# Designing a minibinder against mycothiol acetyltransferase

Target, mycothiol acetyltransferase from Marinomonas spartinae: MVVEHDEKTLLIRLARLNEAISLADCAHLSYKKYVEQLGQRPAPMLEDYIQIIQQHQVWVAEYHHRVVGFAVLKQTEEGYLLDNLAIHPDYQGLGVGGALLRHAEEQARQLGYSSIYLYTHERMLENQALYSRKGYREYERRQEAGYSRVFMRKTL

Starting minibinder, 64 residues: MKILKEDGDYVEYELSDDNKKRIIMMKVDDDKYPYLVLFISPNEFYAKLAESEEEAEELMKEFQ

Predicted complex (target, then binder):
């Protein structure tokens, strides 16, 4: 099967190192709405995306030749982590987040994991509800790196 | 093509006897492109926006 680039194609692929600035910009735009709500910058706004791309699997959603979202996946001592899922606000409503999330779950299965986990801030109730509808269940809460985190896990 | 899961705005299809090819059709919140179709195989993962259910169905036939 041949994947054709056209105006209706959303491509999910590994990030290129030269896209680090684009990822940082996308994270800034996606998370800035939470700064006042949380009283601090969410961690994805503070990351070094050159190092993230070099050290972890970073998947981008490309639409009209632009990065419109990305997911950072990490193998950790606790399992397979969806560390960050960011969608450019101008491209919300197209299903980009759902596509990236399903892709992350497929990557976890291909690597042999029986589950995938994530965390979100305890004050981000709509994110918790969204992941709950996608089959994730809360299993722990932690205070880490100055953040109040709700950990959720989905069996694959 | 076999339906594995169906919920209002979401249908997942299994395409191959070895369970390695999947299609997911999702109804999304967009006026111009109300459908997103995910095409999943071991080596490829991409999506197409569609203007109608008929267009989405045609795209699914082409992947098979």
């Amino acid at each position: 099967m041949v994947v054709e680039h056209d105006e209706k194609t959303l491509l999910i692929r590994l990030a290129r190192l030269n896209e680090a600035i684009s990822l940082a910009d996308c994270a800034h735009l996606s998370y800035k709405k939470y700064v006042e709500q949380l009283g601090q910058r969410p961690a994805p706004m503070l990351e070094d995306y050159i190092q993230i791309i070099q050290q972890h699997q970073v998947w981008v959603a490309e639409y009209h030749h632009r990065v419109v979202g990305f997911a950072v996946l990490k193998q950790t001592e606790e399992g397979y982590l969806l560390d960050n899922l960011a969608i450019h606000p101008d491209y919300q409503g197209l299903g980009v987040g759902g596509a990236l999330l399903r892709h992350a779950e497929e990557q976890a299965r291909q690597l042999g994991y029986s589950s995938i986990y994530l965390y979100t801030h305890e004050r981000m109730l709509e994110n918790q509800a969204l992941y709950s509808r996608k089959g994730y269940r809360e299993y722990e809460r932690r205070q880490e790196a100055g953040y109040s985190r709700v950990f959720m896990r989905k069996t694959l | 093509m076999k339906i594995l899961k169906e919920d209002g705005d979401y249908v997942e299809y299994e395409l191959s006897d070895d369970n390695k090819k999947r299609i997911i059709m999702m109804k999304v919140d967009d006026d111009k492109y109300p459908y997103l179709v995910l095409f999943i195989s071991p080596n490829e993962f991409y999506a197409k926006l569609a203007e109608s259910e008929e267009e989405a169905e045609e795209l699914m036939k082409e992947f098979q």

The site spans the target's K8–I12 stretch, Y63, the G93–G95 loop, the helix bearing A99, R102, H103 and E106, and nearby K134. All structures and outcomes here come from a structure prediction model, and real binding may differ. Each step is compared with the parent sequence, the best design so far.

## Step 1: L49D

Problem: What does L49D do in the binder's fifth strand?

Solution: It scores far below the parent sequence and is dropped. L49 rests against target K8 and Y63 and pairs its backbone with K8. The variant cannot be placed reliably, perhaps because aspartate puts charge in a spot suited to nonpolar packing.

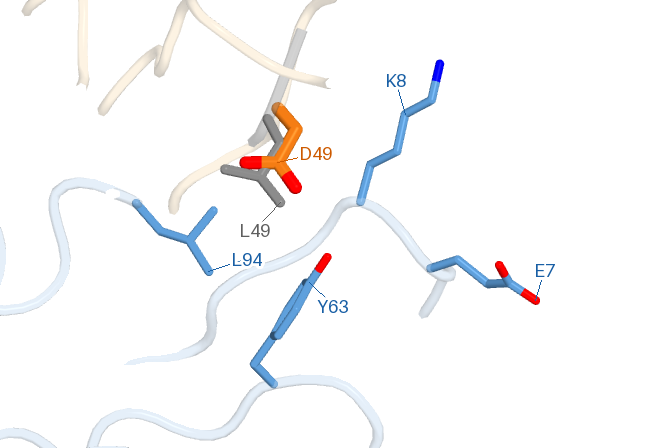
L49D laid onto the parent's pose near target K8, Y63 and L94, with the old side chain gray, the new one orange and target residues blue. Here and below, any dashes link polar atoms that lie close in one sampled model; the text goes by what most predictions agree on, which may be fewer bonds.

## Step 2: Y10E

Problem: How does Y10E fare in the second strand?

Solution: Predicted affinity rises sharply, and this becomes the parent sequence. Tyrosine hydrogen-bonds to target R102, whereas glutamate forms salt bridges with R102 and K134. Matching this positive patch probably explains the gain.

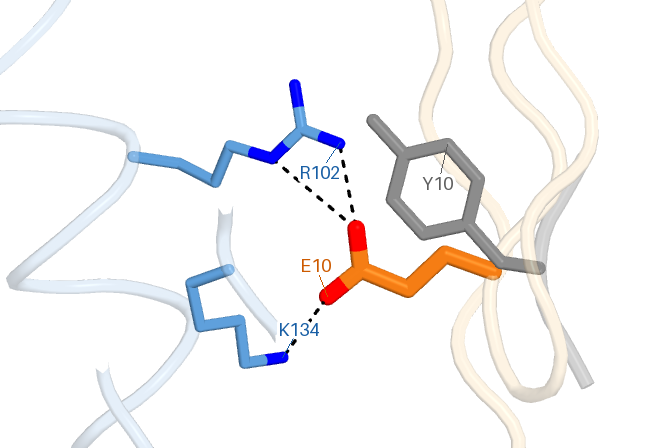
Y10E with target R102 and K134.

## Step 3: F45N

Problem: What follows from F45N in the fifth strand?

Solution: Predicted affinity falls, so F45 stays. Its ring lies against target I12, R102, H103 and E106. Asparagine keeps only the H103 packing, and a new backbone hydrogen bond to I12 apparently cannot compensate.

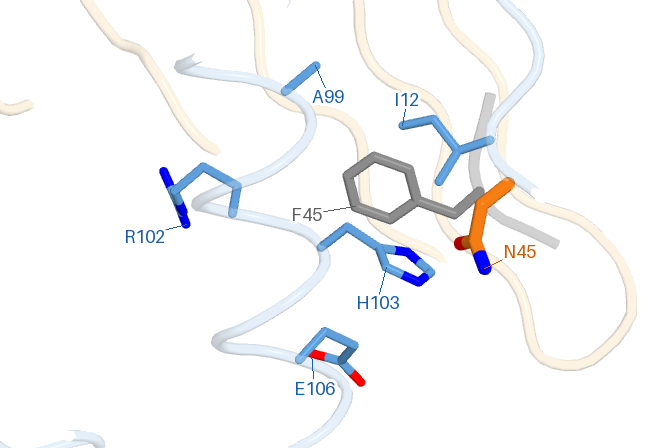
F45N with target I12, R102 and H103.

## Step 4: I23V/L38I

Problem: What happens with I23V/L38I, in the third and fourth strands?

Solution: The pair scores about level with the parent sequence and is not kept. Neither residue at 23 steadily touches the target. Isoleucine at 38 still meets target A99 but loses R102, a seemingly tolerable change of nonpolar shape.

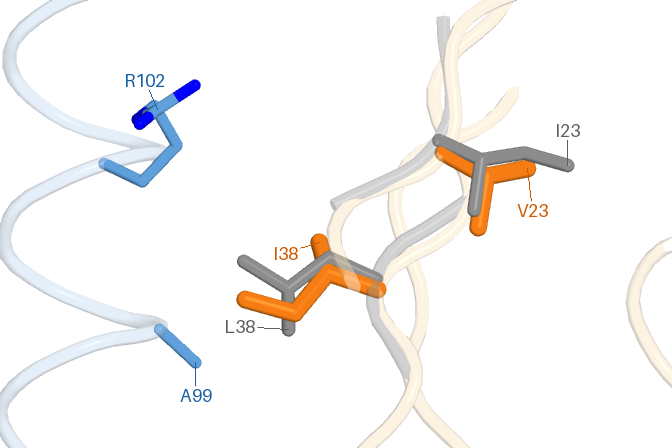
I23V/L38I with target A99 and R102.

## Step 5: D29S/L36F

Problem: How does D29S/L36F, in a loop and the fourth strand, compare?

Solution: It is less likely to bind, by the model, and is discarded. S29 preserves the backbone bond to target G93 and adds another. F36 extends beyond target G95 to L10, L94 and A99, but binder M26 and A47 lose their packing. The ring may crowd its neighbours, though neither replacement is tested alone.

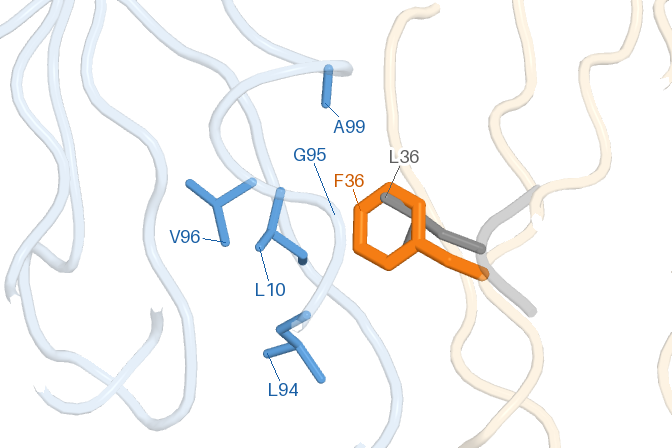
L36F with target L10, L94, G95 and A99.

## Step 6: F45Q

Problem: What does F45Q do to the fifth strand's contacts?

Solution: It is predicted to impair binding, and F45 remains. Glutamine hydrogen-bonds to target H103 and, through its backbone, to I12, but gives up packing against I12, R102 and E106. As with asparagine, an amide seems a poor substitute for the broad ring.

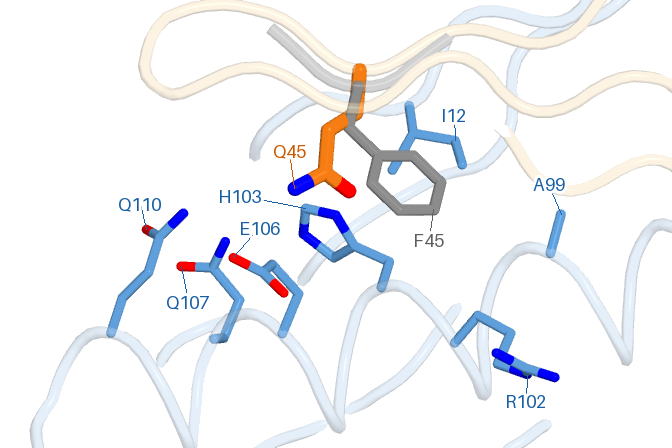
F45Q with target I12, R102, H103 and E106.

## Step 7: M26P

Problem: What is the effect of M26P in the third strand?

Solution: Predicted affinity decreases steeply, so M26 stays. Methionine covers target G98, while proline makes no lasting contact. Binder R22 also loses its salt bridge to target E106. Proline lacks a backbone NH and probably distorts the strand.

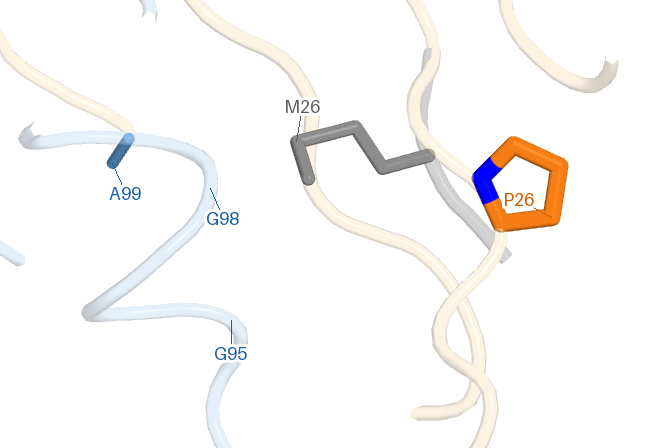
M26P with target G95, G98 and A99.

## Step 8: L49F

Problem: How does L49F fare in the fifth strand?

Solution: Predicted affinity is essentially unchanged, and L49 stays. Phenylalanine keeps leucine's backbone bond to target K8 and its packing against K8, Y63 and L94. A ring appears to fit without adding much.

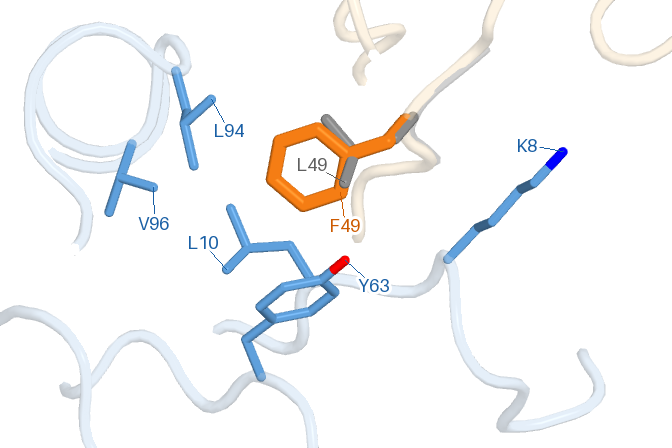
L49F with target K8, Y63 and L94.

## Step 9: E10K

Problem: What does the charge reversal E10K do?

Solution: The variant is much less likely to bind, by the model, and E10 is retained. Salt bridges to target R102 and K134 give way to neighbouring positive charges. Repulsion probably outweighs a new bridge from binder E6 to R102.

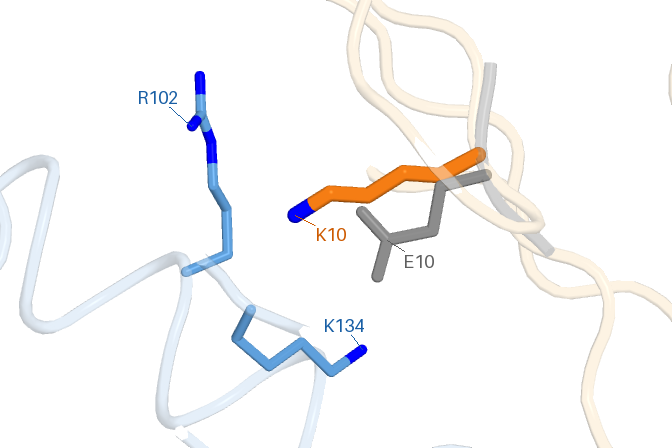
E10K with target R102 and K134.

## Step 10: I40E/E44K

Problem: What comes of I40E/E44K, in the fourth and fifth strands?

Solution: It scores below the parent sequence and is set aside. I40 leans on target E106, and glutamate there brings negative charges together. E44 touches target M1, while lysine only grazes V2 and V3. Either replacement could be responsible.

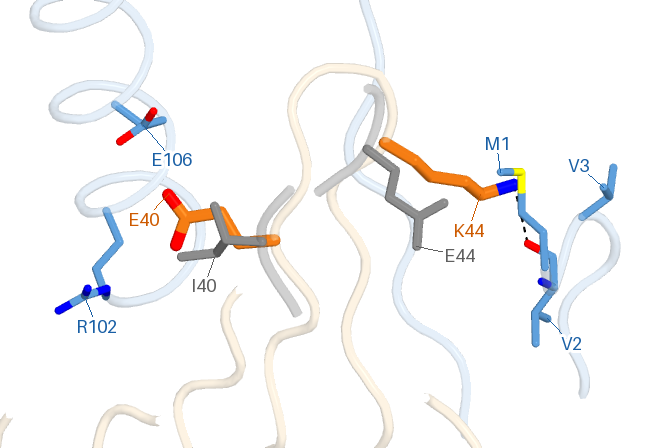
I40E/E44K with target M1, V2, V3 and E106.

## Step 11: V28E/Y46L

Problem: How does V28E/Y46L, in a loop and the fifth strand, perform?

Solution: Predicted affinity falls a long way, and the pair is dropped. Position 28 trades packing against target L94 for a salt bridge to K134, which binder E10 loses. Position 46 goes from brushing target L10 to resting on L11. The binder shifts, possibly drawn by the new charge, but the replacements cannot be separated.

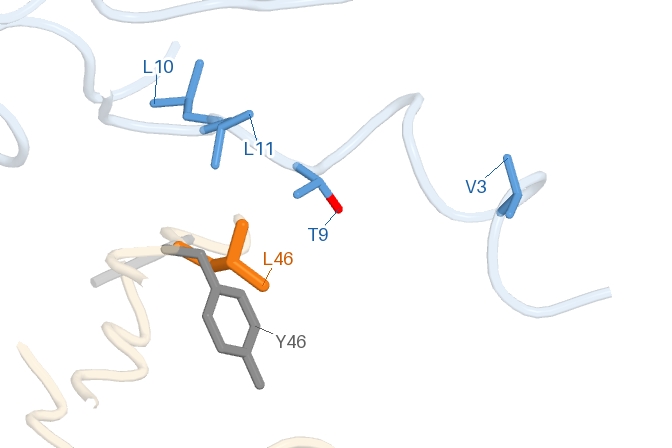
Y46L with target L10 and L11.

## Step 12: K48D/E55D

Problem: What does K48D/E55D do in the fifth strand and the helix?

Solution: It is predicted to impair binding severely and is not adopted. D48 still hydrogen-bonds to target T9 but no longer packs there, and D55 loses the salt bridge to target K8. Shorter reach may matter at either position.

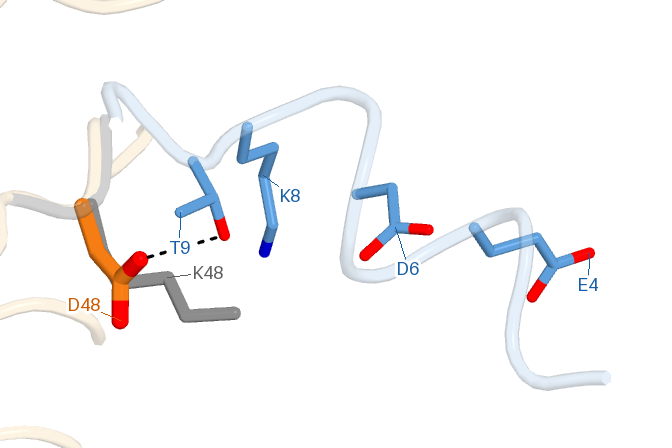
K48D with target D6, K8 and T9.

## Step 13: D30H/L49Y

Problem: What follows from D30H/L49Y, in a loop and the fifth strand?

Solution: Predicted affinity increases, making this the parent sequence. H30 stays against target L94 and adds a hydrogen bond to Y63. Y49 keeps leucine's contacts and hydrogen-bonds to the L94 backbone. Binder K32 also gains a salt bridge to target E7. Since L49F was neutral, the polar additions plausibly help, but neither replacement can take sole credit.

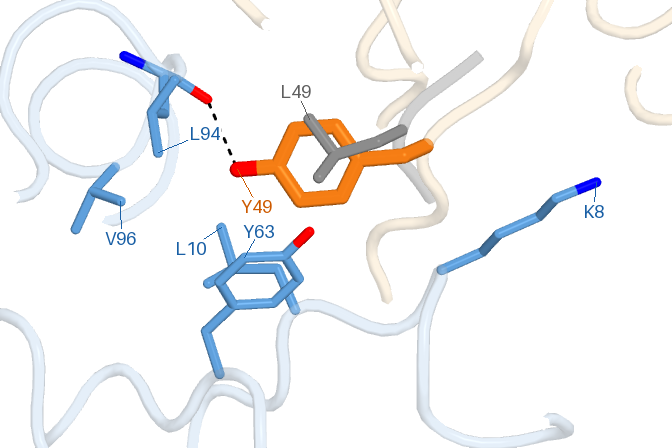
L49Y with target K8, Y63 and L94.

## Step 14: K20G

Problem: What is the effect of the loop replacement K20G?

Solution: It scores far below the parent sequence, so K20 stays. Neither residue steadily contacts the target, yet the binder moves, and its E10 and E12 lose their salt bridges to target R102. Glycine may loosen the loop that positions their strand.

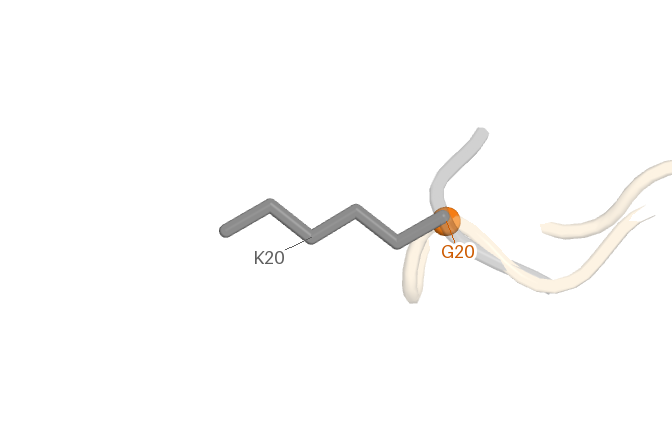
K20G, with no target residue near enough to draw.

## Step 15: R22S/E51F

Problem: How does R22S/E51F, in the third strand and a loop, compare?

Solution: Predicted affinity decreases, and both replacements are discarded. Serine removes a positive charge near target R102 and R109, but also the salt bridge to E106. F51 only skims target K8, which glutamate bridged. The lost charge pairs probably account for the decline, in unknown shares.

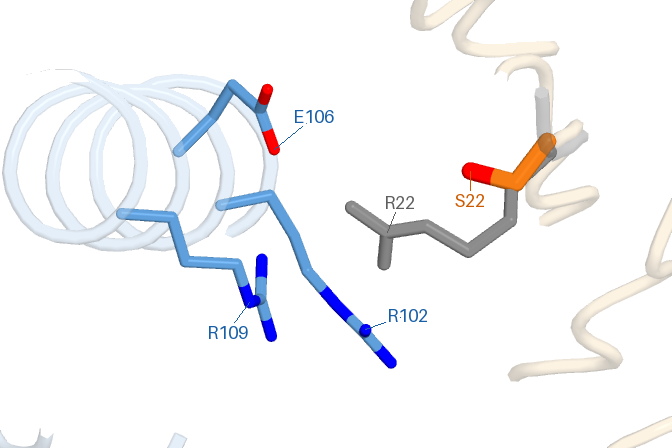
R22S with target R102, E106 and R109.

## Step 16: S52N

Problem: What does S52N do in the loop before the helix?

Solution: The variant is about as likely to bind, by the model, and S52 stays. Neither small polar residue holds a contact with the target.

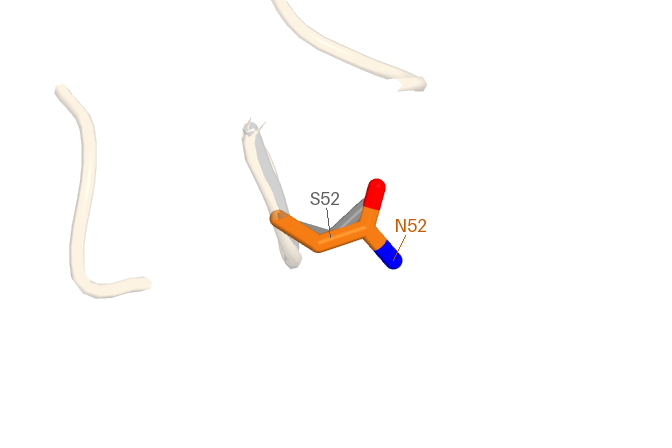
S52N, with no target residue in drawing range.

## Step 17: N43T

Problem: How does N43T fare in the loop before the fifth strand?

Solution: Predicted affinity holds steady, and N43 remains. Asparagine and threonine both lack a persistent target contact, which fits the result.

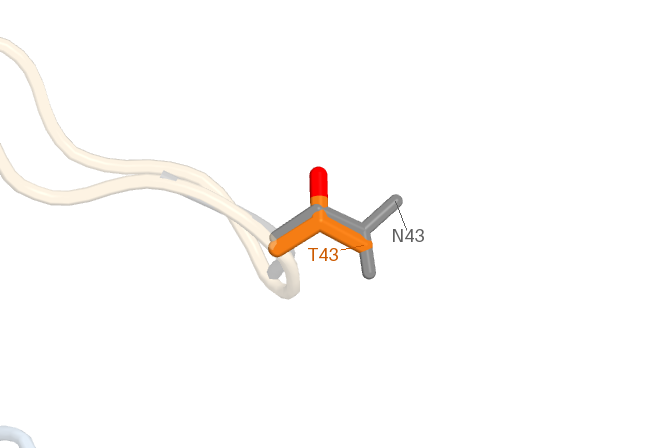
N43T, with no target residue close enough to show.

## Step 18: E10I

Problem: What happens with E10I in the second strand?

Solution: It is predicted to impair binding, so E10 stays. Isoleucine forfeits the salt bridges to target R102 and K134 and merely brushes K134. Together with tyrosine and lysine, this suggests that negative charge is what counts here.

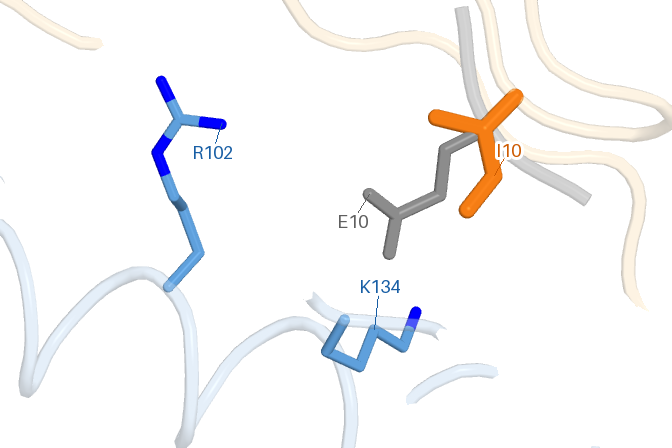
E10I with target R102 and K134.

## The resulting design

The best design carries Y10E/D30H/L49Y. It scores far above the start, with a confidently predicted interface.

Final sequence: MKILKEDGDEVEYELSDDNKKRIIMMKVDHDKYPYLVLFISPNEFYAKYAESEEEAEELMKEFQ

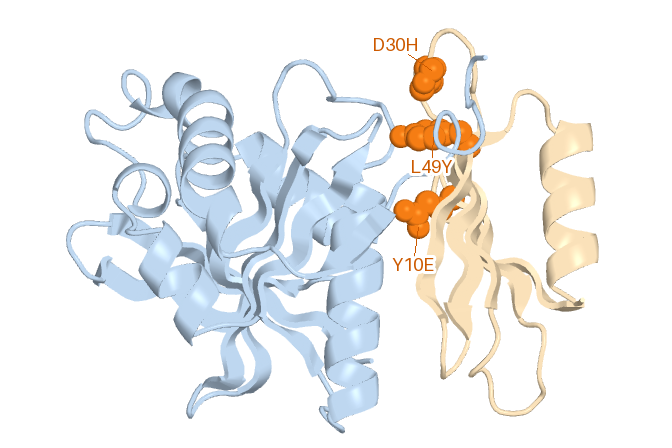
The final complex, target pale blue and binder pale orange, with side chains that differ from the start as orange spheres.

## What this target wants from a binder

The predictions favor glutamate at binder position 10, facing target R102 and K134, with E12 also bridging R102. They favor keeping binder R22 opposite target E106, and E51 and E55 opposite target K8, although these were changed only in pairs or not at all.

The modelled interface also rests on backbone bonds from binder 47 and 49 to target L10 and K8, the F45 ring against I12 and H103, and nonpolar binder residues 26, 28, 36, 38 and 40 along the target's L94–E106 stretch. Position 49 suits a large nonpolar or aromatic residue, with tyrosine alongside H30 predicted best.

The predictions argue against aspartate at binder 49, lysine or isoleucine at 10, amides at 45, proline at 26 and glycine at 20, even though position 20 makes no steady target contact.